Engineer: The target is [ribosomal protein bS18]-alanine N-acetyltransferase from Gallaecimonas: MTFSTASPADLPALQFIESHQDYPWSETQLASCFGEGYRVRLLWQDNLTVGFSICQRVLDESTLFNICVLPACRGLGFGKLLMDDLIVEARAAGDSAIFLEVRASNSEAIGLYRRMGFEEVGRRKGYYPTVSTREDALVMRFSLDKV

The starting nanobody, numbered sequentially along its chain, is: QVQLQESGGGLVQAGGSLRLSCAASGSLDDLNRFGWYRQAPGKEREFVAGIDWDGRTKYADSVKGRFTISRDNAKNTVYLQMNSLKPEDTAVYYCAVRLIVFGGTGPSGIALKAYWGQGTQVTVSS

Folding the sequences together gives this model.
């Protein structure tokens, strides 16, 4: 397993992996993640891209915007590898915290984030206001002051 | 848009105290995170202290025990109480706020945005 930093040339790989999500980002949204402060990381198994993460640093904080693993590769610890890569880089850069937002119904992801040391710091009620079904978003924080 | 206005800087003797204020105007989200940063001549801007929406605080090691950050949520104003000032605290002090901006079309529901004040000079004479 190896990591690389993505460039715009990697958009097809990002789009392919992202297309398997329940709520995939558009190609335009993925392409917008190569600007100032963004870091896009690819996880490789041999010659295959099996997952990615997208984060942005602003001042001394990083936010994880998207993390994705191919369905056939889920349950193999690759999500944790992507999260570990993010935490290592954020610590090396001197970040004070990492934030993420997750659907309240995503018990598996929430469980992973908690085991890694993320804690809930906020909840956004009515995050999806356009349908009769509403789902809260949890905002979680990893503090880099707790070494 | 958010605008930040710092005040309270000035000249002070070593061992003295100053209190900085940062008044925010405009539209703030609920998850706003204020911070104080400083920049001495010829040096990079460095983190000093931060406070989140829940009042959780963080301090640079160089100021722990001497500086206290606080906020008045009703006024969206943040304060930095600086005690036991040293000549090495001399810098321009900047307030910043980091926001999570929500909305837009498609599944990308958030963006990060930071806003800066103009800065206030703090000079500590020996």
């Amino acid at each position: 397993m190896t990591f690389s930093t993505a460039s715009p040339a990697d958009l097809p790989a990002l789009q392919f992996i992202e297309s398997h999500q329940d709520y995939p980002w558009s190609e335009t949204q993925l392409a917008s993640c190569f600007g100032e402060g963004y870091r896009v990381r690819l996880l490789w198994q041999d010659n295959l891209t099996v997952g990615f993460s997208i984060c942005q640093r602003v001042l001394d904080e990083s936010t994880l915007f998207n993390i994705c693993v191919l369905p056939a590769c889920r349950g193999l610890g690759f999500g944790k590898l992507l999260m570990d890569d993010l935490i290592v880089e954020a610590r090396a850069a001197g970040d004070s915290a990492i934030f993420l937002e997750v659907r309240a119904s995503n018990s598996e992801a929430i469980g992973l984030y908690r085991r890694m040391g993320f804690e809930e710091v906020g909840r956004r009620k009515g995050y999806y206001p356009t349908v009769s079904t509403r789902e809260d978003a949890l905002v979680m924080r990893f503090s880099l002051d707790k070494v | 848009q958010v605008q930040l206005q710092e005040s309270g800087g000035g000249l002070v003797q070593a061992g003295g105290s100053l209190r900085l204020s940062c008044a925010a105007s405009g539209s703030l989200d609920d998850l706003n995170r204020f911070g104080w940063y400083r920049q001495a001549p010829g040096k990079e801007r460095e983190f000093v202290a931060g406070i989140d929406w829940d009042g959780r605080t963080k301090y640079a090691d160089s100021v722990k025990g001497r500086f206290t950050i606080s906020r008045d949520n009703a006024k969206n104003t943040v304060y930095l109480q600086m005690n036991s000032l040293k000549p090495e605290d001399t810098a321009v002090y900047y307030c910043a706020v980091r926001l999570i901006v929500f909305g837009g079309t498609g599944p990308s529901g958030i963006a990060l945005k930071a806003y800066w004040g103009q800065g206030t000079q703090v000079t500590v004479s020996s």

Analyst: Every structure and outcome here is a computed prediction, not a laboratory measurement.

Engineer: What does G109Y in the binder's CDR3 do?

Analyst: It comes out about level in the prediction, so the parent sequence stays. Glycine only grazes target Y127, and the tyrosine variant makes a backbone hydrogen bond there. The added ring finds no steady packing partner.

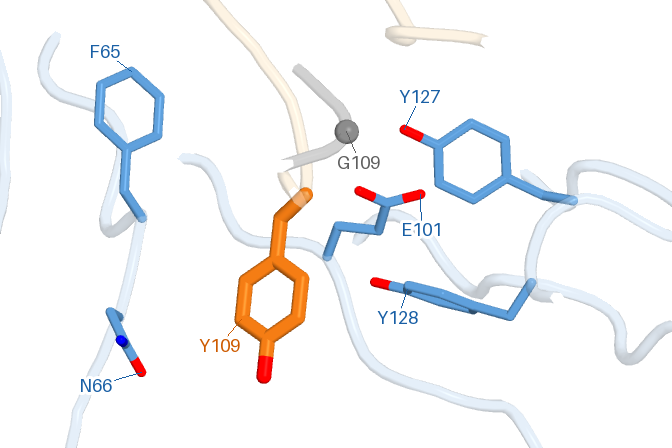
G109Y near target F65, Y127 and Y128, with the old side chain gray, the new one orange and target residues blue. Only one of the repeated predictions is pictured each time, with dashes for its possible hydrogen bonds; the text follows the consensus of the predictions, so the two can differ.

Engineer: And R33V, in CDR1?

Analyst: That variant is far less likely to bind, by the model, and is dropped. Arginine forms a salt bridge with target E61 and lies against target F99. Valine is short and uncharged, so it probably does neither job, and no reliable binding arrangement emerges.

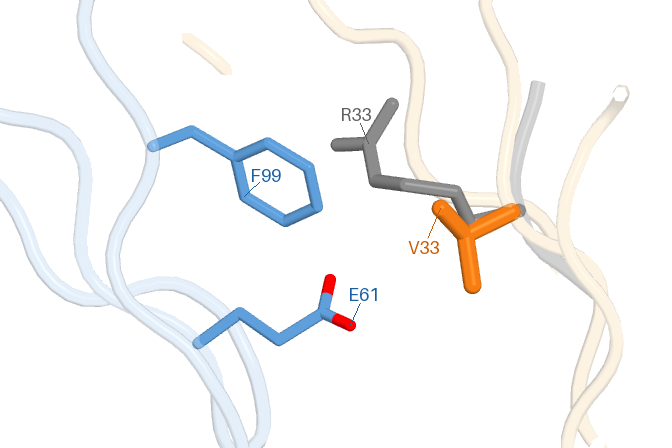
R33V with target E61 and F99.

Engineer: What about S108G in CDR3?

Analyst: The score is essentially unchanged, and serine stays. It rests against target W25, whereas glycine only brushes target W25 and Y127. That small side chain seems to contribute little.

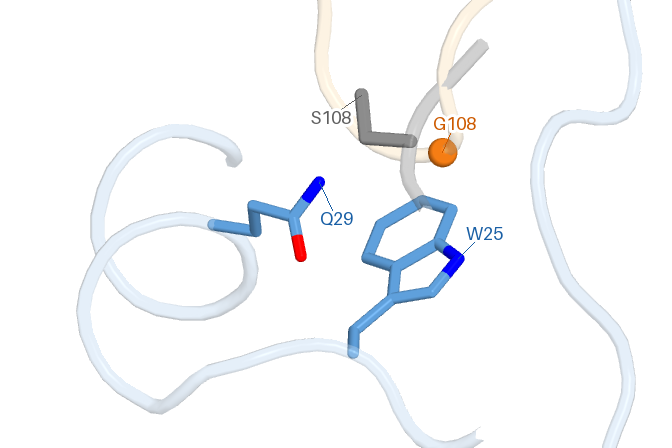
S108G beside target W25 and Q29.

Engineer: How does L112R, also in CDR3, fare?

Analyst: It is predicted to bind more tightly and joins the parent sequence. Leucine contacts V58 and T63 on the target's strands. Arginine keeps the T63 packing and adds a hydrogen bond to it, suggesting this spot suits a long chain with a polar tip. Elsewhere, binder D29 gains a salt bridge with target R124, which may also help.

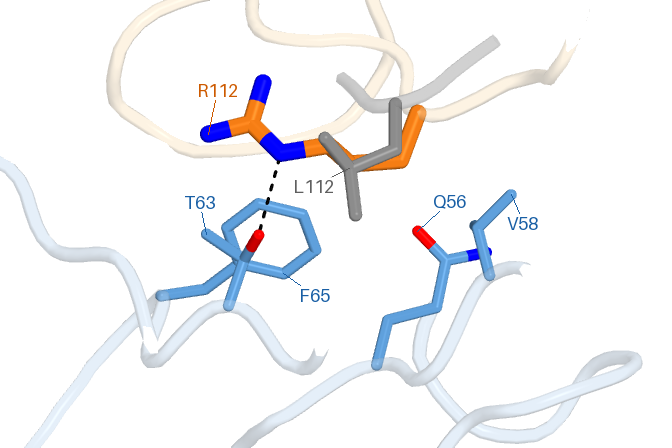
L112R among target Q56, V58, T63 and F65.

Engineer: What happens with P107S in the same loop?

Analyst: It comes out far behind in the prediction, so proline is kept. Proline sits against W25 in a target loop, but with serine the model cannot place the binder dependably. Losing both a nonpolar contact and a backbone restraint may be the cause.

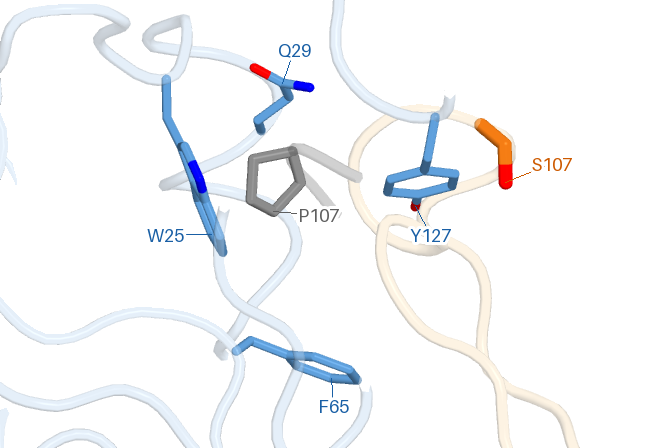
P107S, with the variant laid onto the earlier design's pose, near target W25, Q29 and Y127.

Engineer: And R33Y+G109T+A114D, across CDR1 and CDR3?

Analyst: The combination is predicted to destabilize the complex greatly and is discarded. In the parent sequence, R33 engages target E61 and F99, G109 skims target Y127, and A114 touches target L59. The variant has no trustworthy placement. Removing the salt bridge or putting a charge beside leucine could each hurt, but their effects cannot be separated.

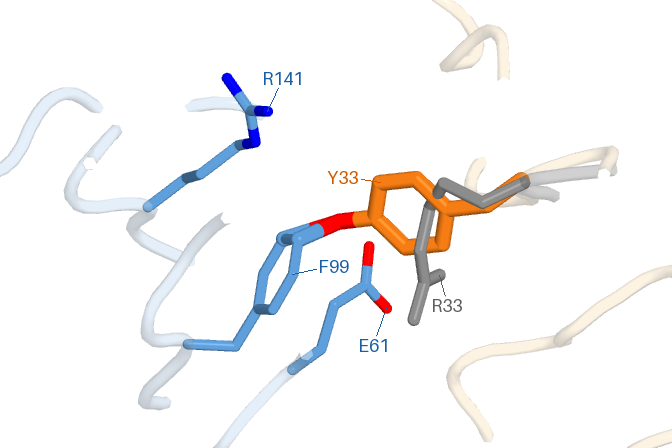
R33Y with target E61, F99 and R141.

Engineer: What does F102L do in CDR3?

Analyst: It is neither superior nor inferior by the score, and is not carried forward. Phenylalanine lies against target R124 and Y127. Leucine keeps both contacts, reaches target E101 and adds a backbone hydrogen bond with Y127. An aromatic ring appears unnecessary here.

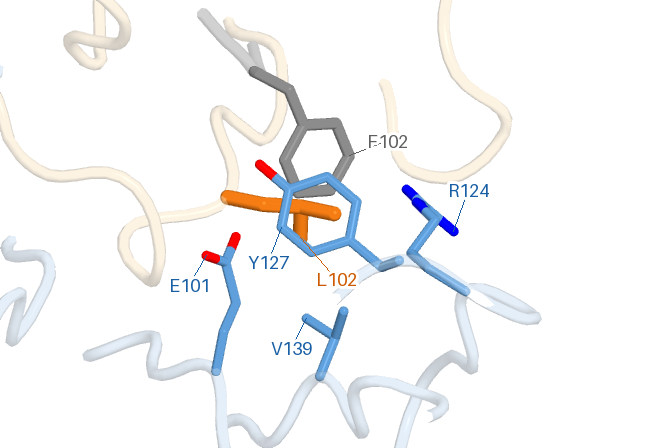
F102L, with the old binder laid onto the new pose, near target E101, R124 and Y127.

Engineer: What about P107I?

Analyst: The variant is predicted to bind more weakly, so proline remains. Isoleucine retains the contact with target W25 and adds one with target Q29, which does not explain the decline. Since serine also falls behind, proline's value may lie in shaping the loop.

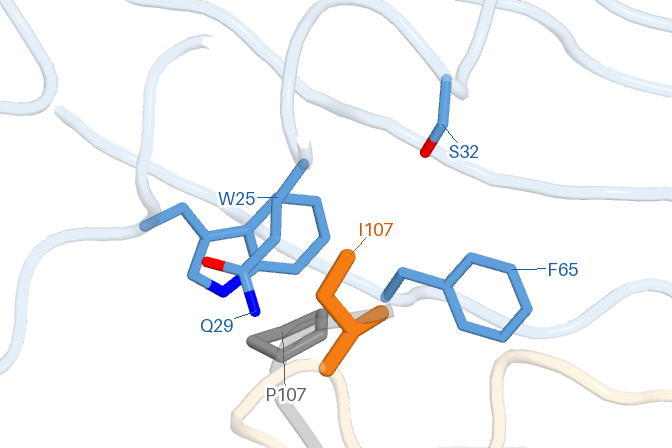
P107I near target W25, Q29 and S32.

Engineer: How does G106S+P107F+R112F, all in CDR3, compare?

Analyst: It is far inferior by the score and is set aside. G106 has no steady partner beforehand, P107 meets target W25, and R112 hydrogen-bonds to target T63. Afterward, the binder's position is uncertain. The variant gives up both the proline restraint and arginine's polar tip, but no single mutation can be blamed.

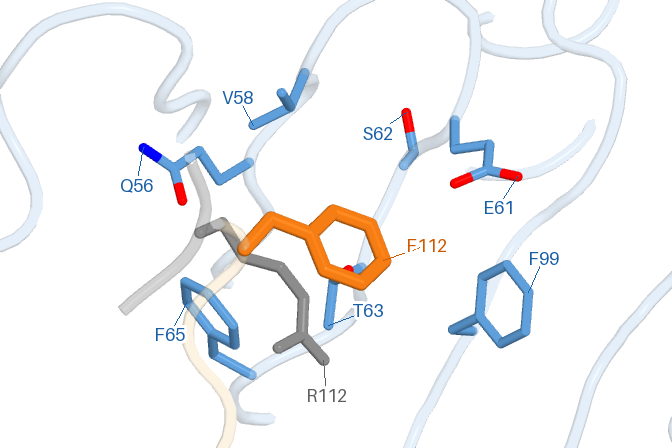
R112F among target Q56, V58, T63 and F65.

Engineer: And K58R+F102T+G106R, across CDR2 and CDR3?

Analyst: Together they are predicted to stabilize the complex, and all three enter the parent sequence. At binder position 58, the salt bridge moves from target D145 to target D60, and arginine also leans on target S96. T102 keeps the contact with target R124 but loses Y127. R106 reaches target W25 and Y128, where glycine had no lasting contact. Arginine's reach may help at both sites, though the credit belongs to the set.

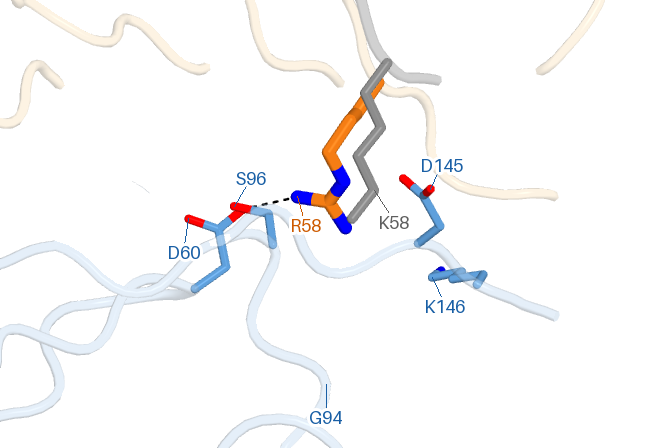
K58R near target D60, S96 and D145.

Engineer: What does G109Y do in this parent sequence?

Analyst: Here it comes out ahead in the prediction and is kept. Glycine makes a backbone hydrogen bond with target S32. Tyrosine instead lies against target W25 and helix residue Q29, and hydrogen-bonds to Q29. Binder D30 gains a salt bridge with target R124, while binder I100 loses its contact with R124 and binder P107 leaves W25. The same mutation was neutral earlier, so the intervening changes probably position the loop where a ring is useful.

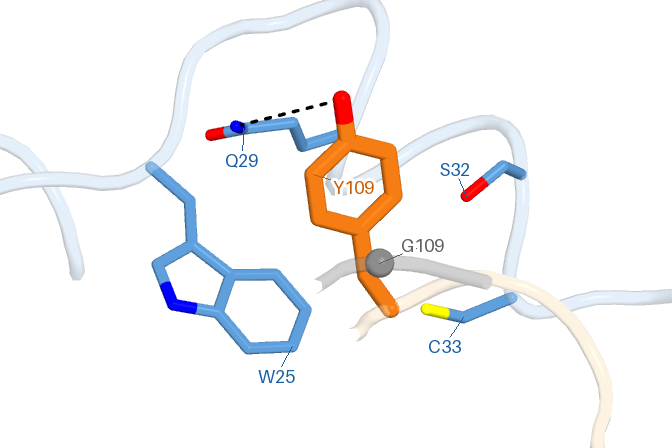
G109Y near target W25, Q29 and S32.

Engineer: What about V101P in CDR3?

Analyst: It is more likely to bind, by the model, and becomes part of the parent sequence. Valine's packing against target R124 gives way to a backbone hydrogen bond with it. That arginine also gains a salt bridge from binder D29 and contacts from binder I100 and T102. Proline may hold the loop in a shape that gathers these residues around it.

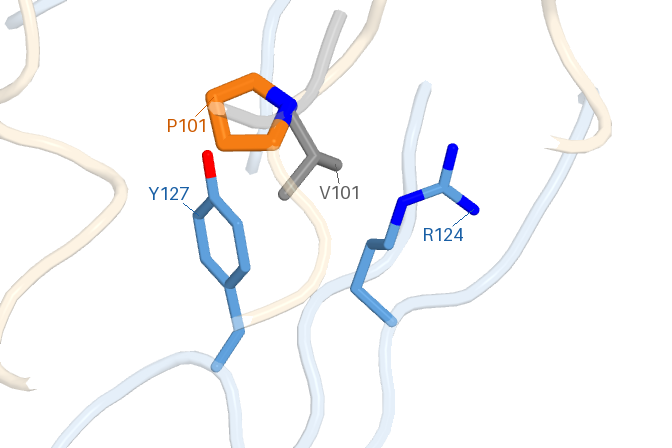
V101P with target R124 and Y127.

Engineer: How does R56L in CDR2 turn out?

Analyst: It is predicted to bind much more weakly, so arginine stays. R56 forms a salt bridge with target E119 but sits near the like charge of target R141. Leucine removes both interactions and makes no steady contact, although binder R112 gains packing against target T63. The salt bridge apparently outweighs any repulsion.

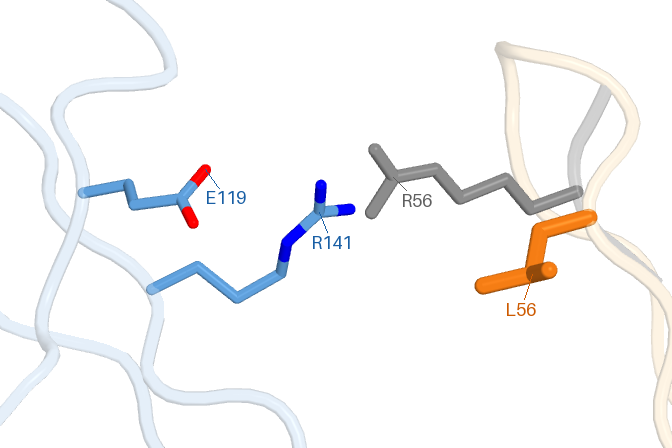
R56L with target E119 and R141.

Engineer: And D52Y, in the same loop?

Analyst: That falls far behind in the prediction and is not adopted. Aspartate pairs with target R141. Tyrosine instead contacts target E61 and F99, hydrogen-bonding to E61, and the binder shifts. Binder R33 gains a salt bridge with target D60, and binder P101 meets target T63 and F65. However, binder R33 and W53 leave F99, and binder D30 loses its bridge to target R124. The small acid seems to anchor an arrangement that the new contacts cannot replace.

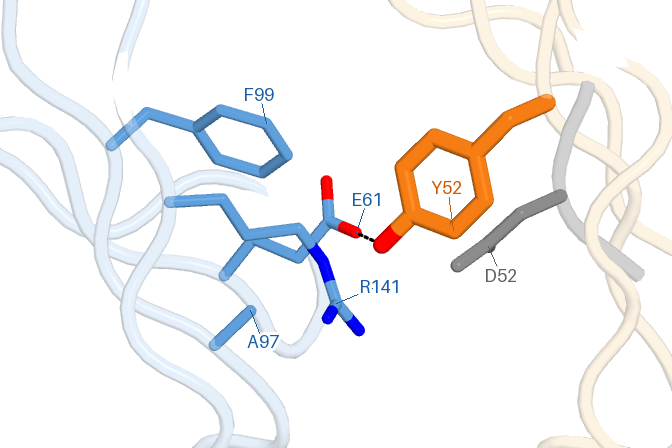
D52Y among target E61, F99 and R141.

Engineer: What does D29H do in CDR1?

Analyst: It is inferior by the score, so aspartate is retained. The salt bridge with target R124 disappears, and histidine finds no steady partner. The binder shifts, with its R33 picking up target D60 and S96 while its L31, I100 and T102 all lose R124. The negative charge probably helps hold that cluster together.

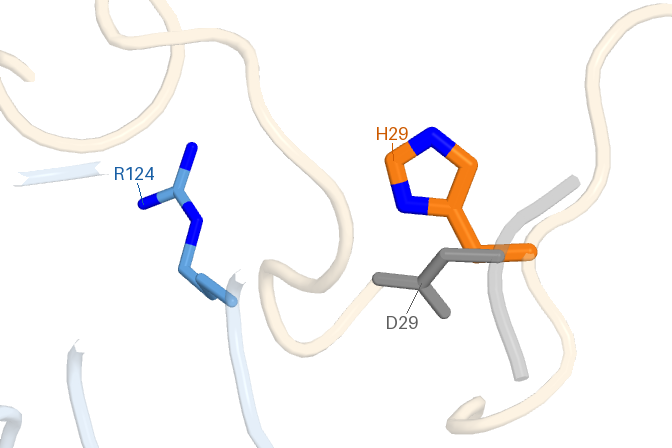
D29H beside target R124.

Engineer: And A114M in CDR3?

Analyst: It is predicted to destabilize the complex severely and is dropped. Alanine fits against target L59, while methionine leaves the model without a convincing arrangement. Both are nonpolar, so crowding is a plausible cause. The earlier variant containing A114D fits that reading without isolating it.

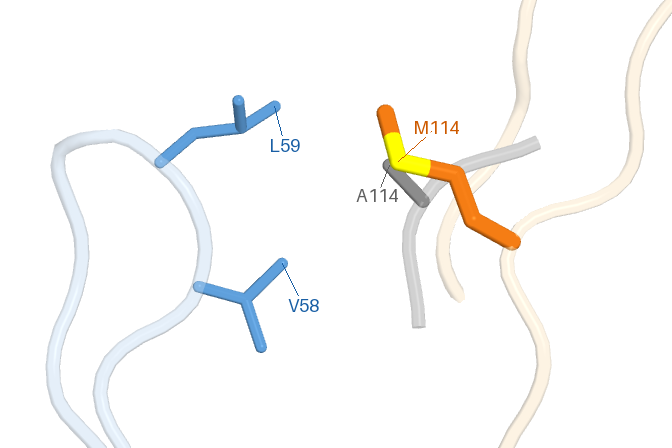
A114M near target V58 and L59.

Engineer: Which design is best overall?

Analyst: The one carrying K58R+V101P+F102T+G106R+G109Y+L112R comes out far ahead of the start, with a confidently predicted interface: QVQLQESGGGLVQAGGSLRLSCAASGSLDDLNRFGWYRQAPGKEREFVAGIDWDGRTRYADSVKGRFTISRDNAKNTVYLQMNSLKPEDTAVYYCAVRLIPTGGTRPSYIARKAYWGQGTQVTVSS

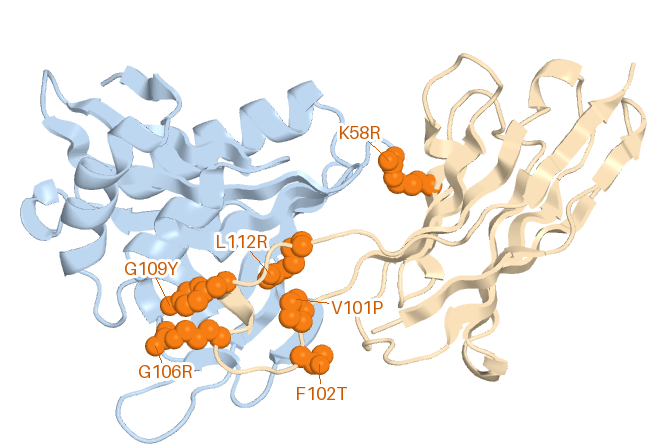
The whole final complex, with the target pale blue, the binder pale orange and side chains that differ from the start as orange spheres.

Engineer: What does this target want from a binder?

Analyst: The predictions favor matched charges across its strands and neighboring loops. Binder acids D29 and D30 meet target R124, while binder D52 and D54 meet target R141. Binder arginines serve the target's acids: R33 pairs with E61, R56 with E119, R58 with D60, and R98 with D60 and E61. Binder R112 ends up bridging to target E101 and hydrogen-bonding to target Y127.

Nonpolar contacts fill in around these pairs. Binder W53 and I100 cover target F99, and a small A114 sits with framework Y37 and W116 against target L59. In CDR3, the model favors prolines at 101 and 107, probably for loop shape, and tyrosine at 109 once it can reach target W25 and Q29. Binder positions 102 and 108 appear more tolerant.

The predictions argue against removing the charge at binder positions 29, 33, 52 or 56, replacing P107 or enlarging A114, even when the replacement makes new contacts.